The target is a chalcone isomerase domain-containing protein from Magnoliopsida.

Target sequence: MASSVEGKGNEGANIEPKTGVSFPIKLGVDGHGTPLDLNGVGLRKKSIMGFGLKIYSFGIYADNNKLREQVRSKFGEGVNEVTKEIFELVIDSDAPMMVRLVMVFGGLTMSLVRKSLDEGIGASIKKLTGQKHEELLNKLMGEVQGGLKLPTGSIIEISRLPGFVLQTKVKGEVVGKTESELLCRAYFNMYLGEDPFDQDAKESFGKFLISSF

Starting minibinder sequence: SDEEEEAEYEAELEFVEIVIPNWKKGLKQLKKDHKEVKKKVKAAGGEDRKELEKEREAIEDMMVLVANGIEHLKARRELLKRKIAEVRERMQ

Structure prediction before any mutation:
């Protein structure tokens, strides 16, 4: 019972079951003093030329203390079910969050990832605002050479930082950083919105978030 | 179990063996489409040219993805063959 103050890891749910990719249960983010907790893991699949391929596994990390305080403030202490409104609060927050992507399909380059993110973020912006905002799509990936190959095991980390800063790391190096509430919302809508990449990952995120209520 | 692991590898190997030749045929068609759209872009102006340039770019992106993917799948195929052999050896 009296375990260490570790204490809020999502133990036993840190391996993405379809690929076997393992995710640390806690990760630090630059400039944030508290490590983020792993709230869920998932898999992005995509149909390419008529075949469904596994593209990357992902882990969604959050500052759960900050998010839980926001949930408590808005919905009270009697939260016992995951709701659409809770996911909307998470998407709209500037509480620190990060998604770690681990490539499982070795055919990608940064140009292809950039295009895929532009398409996904564009679709999210349309869902969130009812309009396309294509000029905002170019800011996320910054200075990385488009031809950079991303073999299996390559890591991309995209983080929301306080003040609605969205930061991209590729293979451990920061390659883009921009302040935009809309981009932050659009990005996390792909994972936690109404059409998430992995519904089980979204549900795991929500359950872990409210497990302390 | 070793039997479940072998079956999973064998199913993936079968999938990979189907995708590779289909994607090779698809890449040949993409190369043909690319040549045709490049001719149309060269002959076009104004808004028609802009639309055709978007089409050319989409074809180029898919060509890169499919070519890289074929090489990835070939490597995956050889790895799966090794994994299957290893599981079968464990089961002796």
């Amino acid at each position: 019972m009296a375990s260490s103050v570790e204490g809020k890891g999502n133990e036993g749910a840190n391996i993405e079951p379809k690929t076997g990719v393992s995710f640390p249960i806690k990760l630090g983010v630059d400039g944030h003093g508290t490590p983020l907790d792993l709230n869920g893991v998932g898999l992005r699949k995509k149909s390419i030329m008529g075949f469904g391929l596994k593209i990357y596994s992902f882990g969604i990390y959050a500052d759960n203390n900050k998010l839980r305080e926001q949930v408590r403030s808005k919905f009270g202490e009697g939260v016992n079910e995951v709701t659409k409104e809770i996911f909307e609060l998470v998407i709209d927050s500037d509480a620190p969050m990060m998604v770690r992507l681990v490539m499982v399909f070795g055919g990608l380059t940064m140009s292809l990832v950039r295009k895929s993110l532009d398409e996904g973020i564009g679709a999210s912006i349309k869902k969130l605002t009812g309009q396309k905002h294509e000029e905002l799509l170019n800011k996320l990936m910054g200075e990385v050479q488009g031809g950079l190959k991303l073999p299996t095991g390559s890591i991309i980390e995209i983080s929301r930082l306080p003040g609605f800063v969205l930061q991209t790391k590729v293979k451990g190096e920061v390659v883009g950083k921009t302040e935009s509430e809309l981009l932050c919302r659009a990005y996390f809508n792909m994972y936690l919105g109404e059409d998430p990449f992995d519904q089980d990952a979204k549900e795991s995120f929500g359950k872990f978030l409210i497990s302390s209520f | 179990s070793d039997e479940e692991e072998e079956a999973e590898y064998e199913a993936e190997l079968e999938f990979v063996e189907i995708v590779i030749p289909n994607w090779k045929k698809g890449l040949k068609q993409l190369k043909k489409d690319h040549k045709e759209v490049k001719k149309k872009v060269k002959a076009a102006g104004g808004e028609d040219r802009k639309e055709l340039e978007k089409e050319r770019e989409a074809i180029e992106d898919m060509m890169v993805l499919v070519a890289n993917g074929i090489e990835h799948l070939k490597a995956r195929r050889e790895l799966l063959k090794r994994k299957i052999a290893e599981v079968r050896e464990r089961m002796q």

Every structure and every change in binding described here comes from prediction, not measurement.

Problem: Tell me whether the binder's E4A+H72Y variant is predicted to gain or lose affinity for the target.

Solution: It loses a great deal of predicted affinity, so the starting design remains the baseline, the best design so far. E4, in the binder's first helix, had no steady target contact. H72, in the second, lay against target F105 and G106 and hydrogen-bonded to the G106 backbone. The variant has no reliable bound arrangement. Position 72 is the likelier cause, though this trial cannot separate the two.

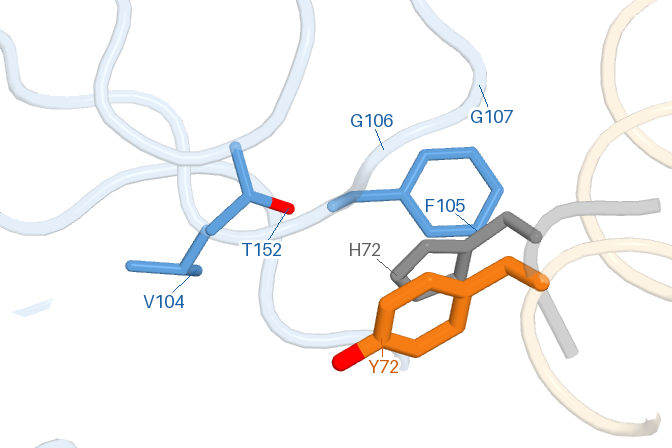
H72Y near target F105 and G106, with the old side chain gray, the new one orange and target residues blue. Only one of the repeated predictions is pictured each time, with dashes for its possible hydrogen bonds; the text counts only contacts that most of the models share.

Problem: Is any binding benefit predicted from D61Y?

Solution: None. It is a severe liability and is dropped. D61, in the second helix, formed a salt bridge with target K115. Tyrosine removes the charge and adds bulk, which may be why the binder no longer settles convincingly on the target.

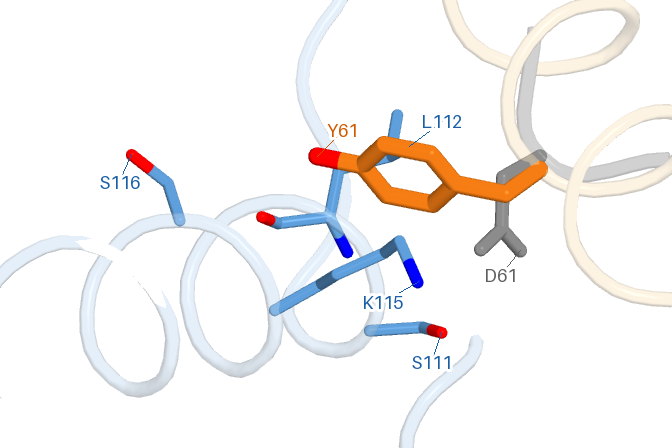
D61Y overlaid on the baseline's pose, near target L112 and K115.

Problem: Is L65K+N68G expected to leave binding intact?

Solution: No, it badly impairs predicted binding and is discarded. In the second helix, L65 nestled against target I48 and L112, while N68 touched target G107. No dependable pose remains. Lysine brings charge to a greasy patch, and glycine removes a side chain and can loosen a helix, so either could be responsible.

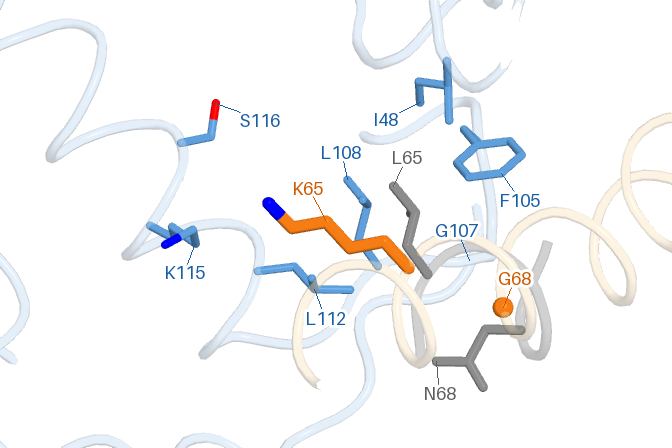
L65K+N68G overlaid on the baseline's pose, near target I48, G107 and L112.

Problem: Does I18A+W23F gain or lose predicted affinity?

Solution: It gains affinity in the model and becomes the baseline. Both positions are in the first helix. I18 rested on target F51, which A18 only grazes. W23 reached target I48, M49, F51, L53 and F105, whereas F23 keeps I48, M49 and L53. The lost contacts do not explain the gain. Smaller side chains may let the helix sit more comfortably, but neither mutation can take the credit alone.

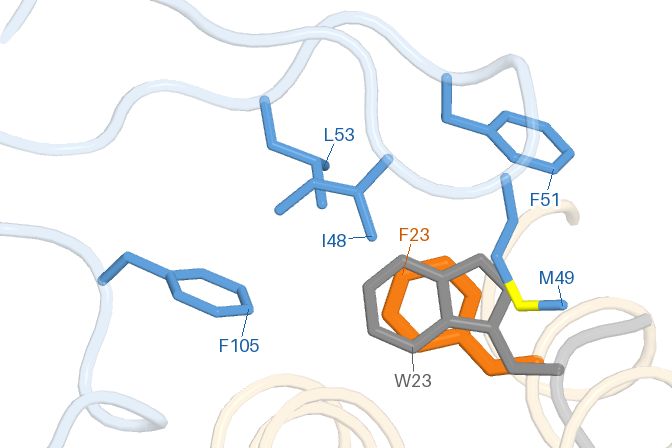
W23F among target I48, M49, F51, L53 and F105.

Problem: Any predicted binding benefit from D61E+V64I?

Solution: None. The pair does major harm, and the baseline stands. D61 met target L112 and paired with K115, while V64, a helical turn away, brushed target G107, T109 and L112. The variant cannot be placed with confidence. Each mutation adds a carbon while keeping the chemistry, which suggests that space is tight at one or both sites.

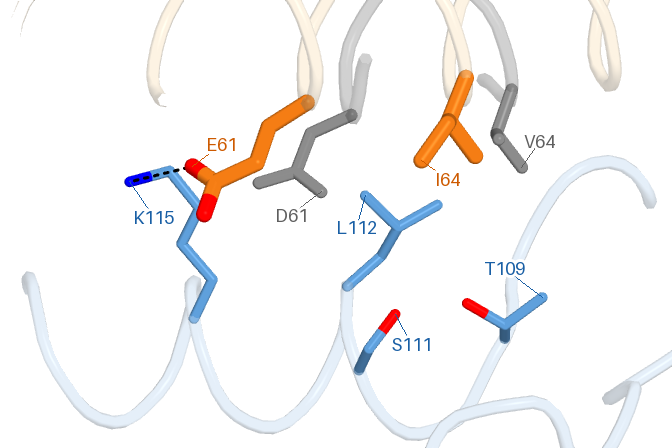
D61E+V64I near target T109, L112 and K115.

Problem: Does L65F+N68H leave modelled binding intact?

Solution: No, it impairs it, and the pair is set aside. F65 keeps the leucine's contacts with target I48, F105 and L112 and adds L53, G107 and L108. Binder L73 also reaches target F105. H68 touches target G107 and K149 but lacks the hydrogen bond that N68 made to the G107 backbone. That loss, or crowding by two rings, may outweigh the wider contact.

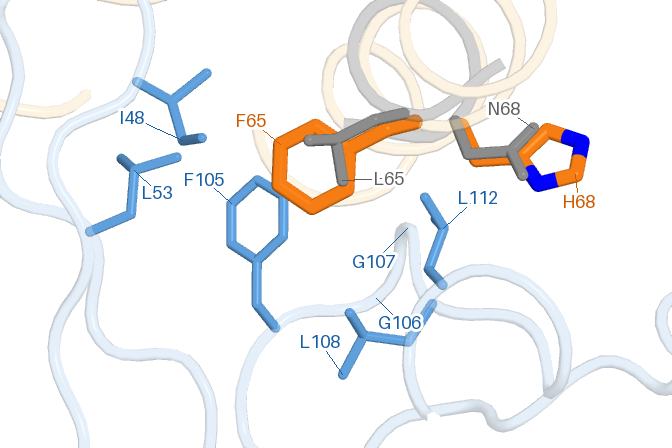
L65F+N68H near target I48, F105, G107 and L112.

Problem: Tell me whether H72F is expected to gain or lose affinity.

Solution: It gains predicted affinity and is carried forward. F72 covers target F105 and G106 as histidine did, but without the backbone hydrogen bond. A nonpolar ring plausibly suits the neighbouring target phenylalanine better. Elsewhere, binder L30 gains contact with target M49, and binder E57 forms a salt bridge with target K115.

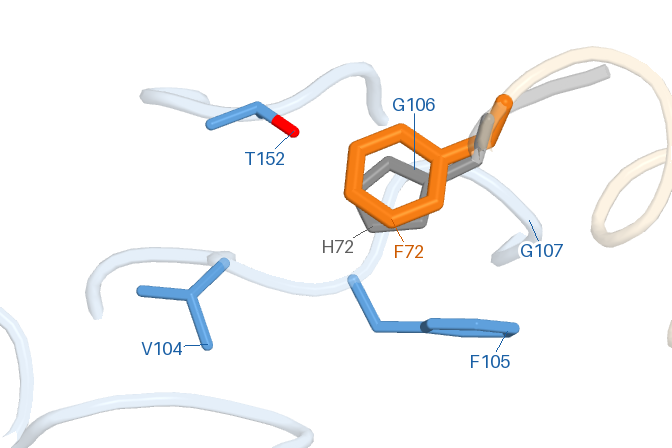
H72F beside target F105 and G106.

Problem: Is there any computed binding benefit from A67S?

Solution: No benefit, no harm, and the baseline keeps A67. Neither alanine nor serine makes steady target contact from this spot on the second helix, so the added hydroxyl probably has little to affect.

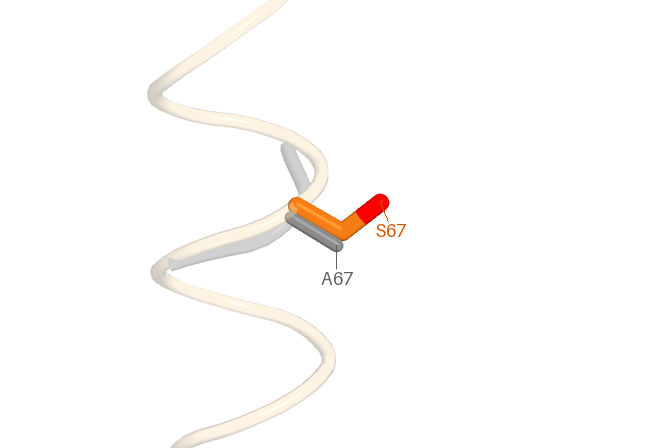
A67S, with no target residue close enough to be drawn.

Problem: Is N22D predicted to leave binding intact?

Solution: No, it impairs binding severely and is rejected. D22, in the first helix, still touches target F51 as N22 did. However, binder F23 loses target I48 and L53, and binder L30 loses target M49. A negative charge against an aromatic ring may be unwelcome enough to shift the helix.

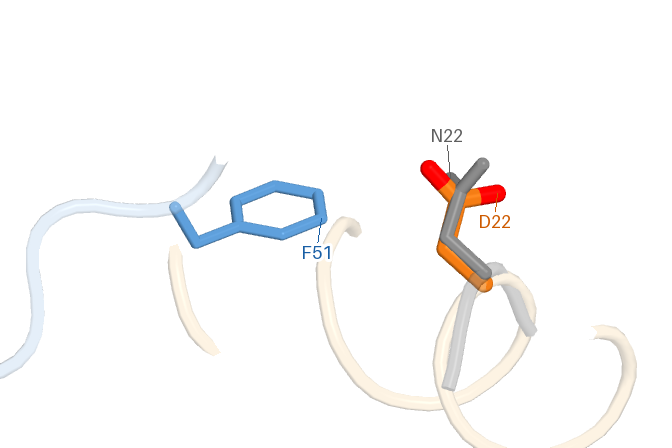
N22D beside target F51.

Problem: Does L30A+D61T gain or lose affinity in the model?

Solution: Predicted affinity falls steeply, so neither mutation is kept. L30, in the first helix, leaned on target M49, and D61 on target L112 and K115. No trustworthy pose emerges. Alanine shortens a hydrophobic contact and threonine removes an acid beside a lysine, and either change could matter.

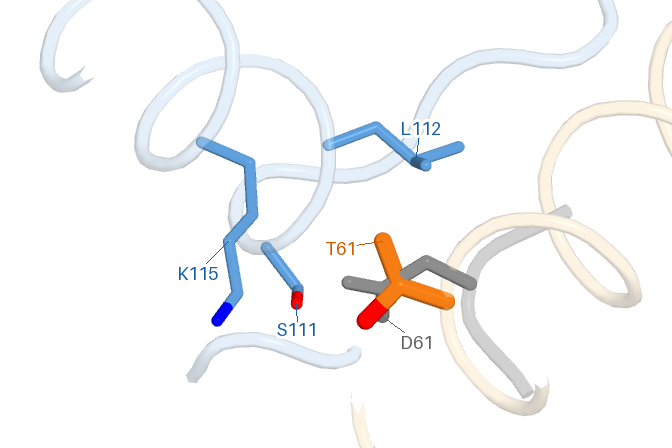
D61T overlaid on the baseline's pose, near target L112 and K115.

Problem: Any binding benefit expected from N22Y?

Solution: None. It is a serious liability, and N22 stays. Tyrosine keeps the contact with target F51, but binder L30 parts from target M49. Pairing two rings might seem attractive, yet the larger side chain may prop the first helix away from the target.

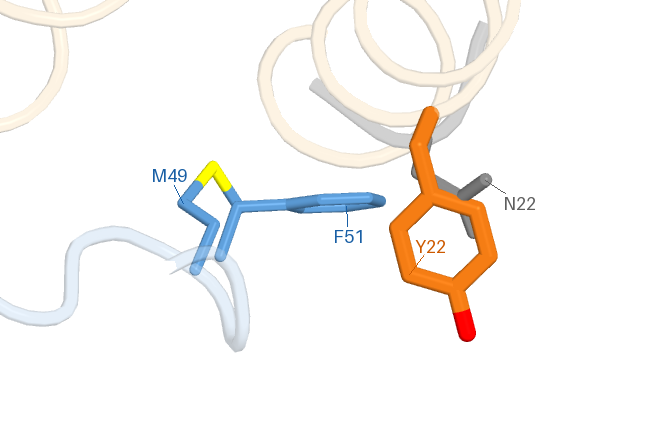
N22Y near target M49 and F51.

Problem: Does F23M+L30I leave predicted binding intact?

Solution: No, it does heavy damage and is dropped. F23 sat against target I48, M49 and L53, and L30 against M49. The variant has no clear bound position. Both replacements are hydrophobic, so shape probably matters: methionine lacks the flat ring, and isoleucine branches closer to the backbone.

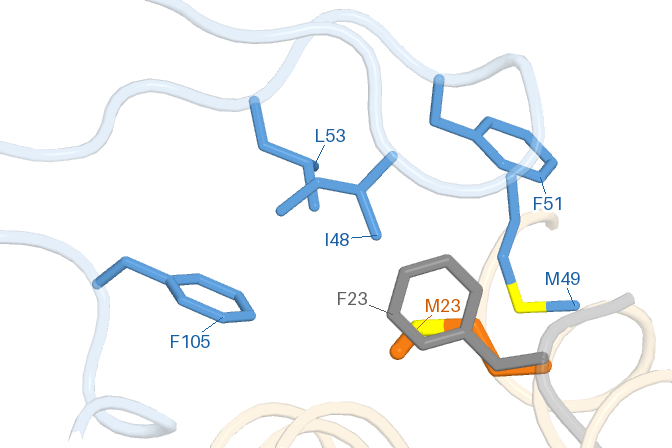
F23M among target I48, M49, F51 and L53.

Problem: Tell me whether F72Y+E89A gains or loses modelled affinity.

Solution: It loses affinity in the model, and the baseline holds. Y72 retains target F105 and G106 and adds a hydrogen bond to the backbone of target V104. Position 89, near the binder's end, has no steady contact before or after. The new bond may not repay the cost of taking a hydroxyl out of water, although both trials with Y72 include a second mutation.

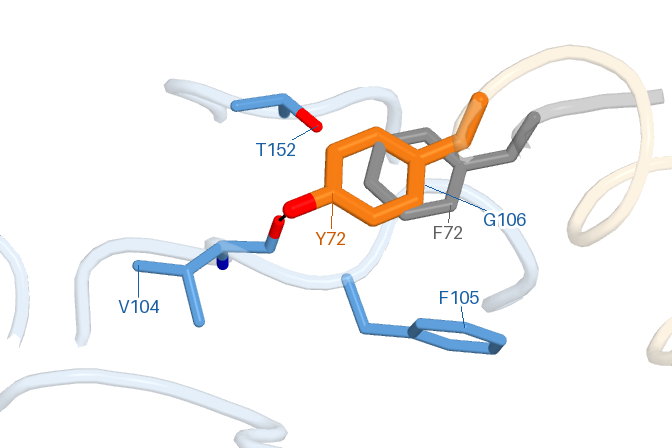
F72Y near target V104, F105 and G106.

Problem: Is any binding benefit predicted from E17K+N22G+V64T+L73F?

Solution: Yes, a predicted benefit, and all four enter the baseline. Position 17 has no steady target contact either way. G22 only skims target F51, while binder F23 regains contact with that ring. T64 brushes just L112, where valine also brushed target G107 and T109. F73 reaches target L53 and F105, whereas L73 had no steady partner. New hydrophobic packing and more room around F51 are both plausible reasons, but no mutation is isolated.

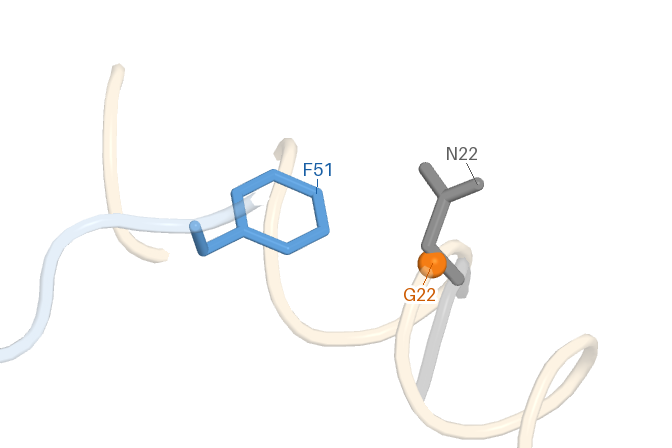
N22G beside target F51.

Problem: Is G22A expected to leave binding intact?

Solution: Yes, predicted binding is essentially untouched, and G22 is retained. A22 makes fuller contact with target F51, while binder F23 loses its contact with that residue, so the two effects may cancel. Alongside the aspartate and tyrosine results, this suggests that position 22 suits small, uncharged residues.

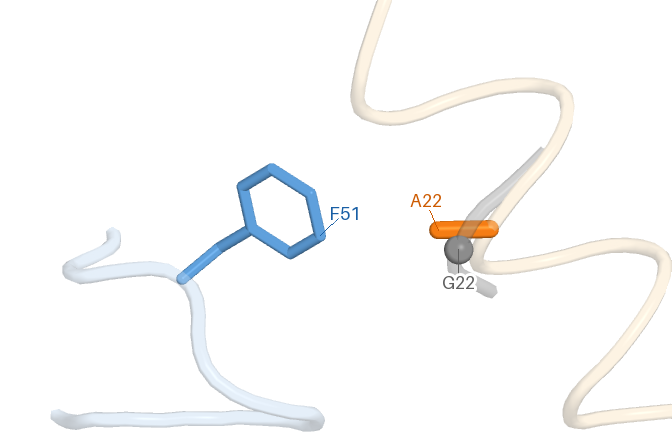
G22A beside target F51.

Problem: Does L65I gain or lose predicted affinity?

Solution: It gains affinity in the model and is adopted. I65 keeps the leucine's contacts with target I48 and L112 and adds F105 and L108, while binder T64 now rests on target L112. Isoleucine's different branching seems to fill this hydrophobic patch better without adding bulk.

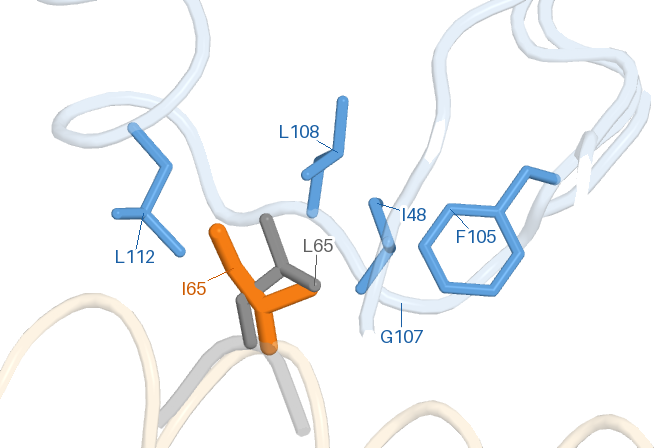
L65I among target I48, F105, L108 and L112.

The best design carries E17K+I18A+N22G+W23F+V64T+L65I+H72F+L73F and is predicted to bind far better than the start, with a confidently modelled interface.

Final sequence: SDEEEEAEYEAELEFVKAVIPGFKKGLKQLKKDHKEVKKKVKAAGGEDRKELEKEREAIEDMMTIVANGIEFFKARRELLKRKIAEVRERMQ

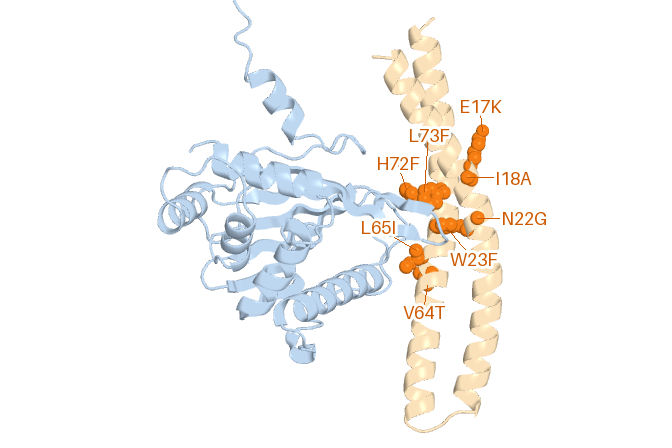
The whole final complex, with the target pale blue, the binder pale orange and side chains that differ from the start as orange spheres.

The predictions favor a closely fitted, mostly hydrophobic face. On the binder's first helix, F15, V19, F23 and L30 together cover target I48, M49, F51 and L53, with glycine or alanine at 22 leaving room beside F51. On the second, M62 and V66 meet target M49, isoleucine at 65 fits among target I48, F105, L108 and L112, and phenylalanines at 72 and 73 flank target F105. The favored polar contacts are binder N68 bonding to the target's G107 backbone, and binder E57 and D61 pairing with target K115.

The predictions argue against negative charge or a large ring at binder position 22, and against replacing D61, since every variant that does so fares badly. More tentatively, because these mutations come in pairs, they disfavor lysine or phenylalanine at 65, tyrosine at 72, and departures from F23, L30 or N68. Extra contacts or hydrogen bonds alone do not ensure better predicted binding.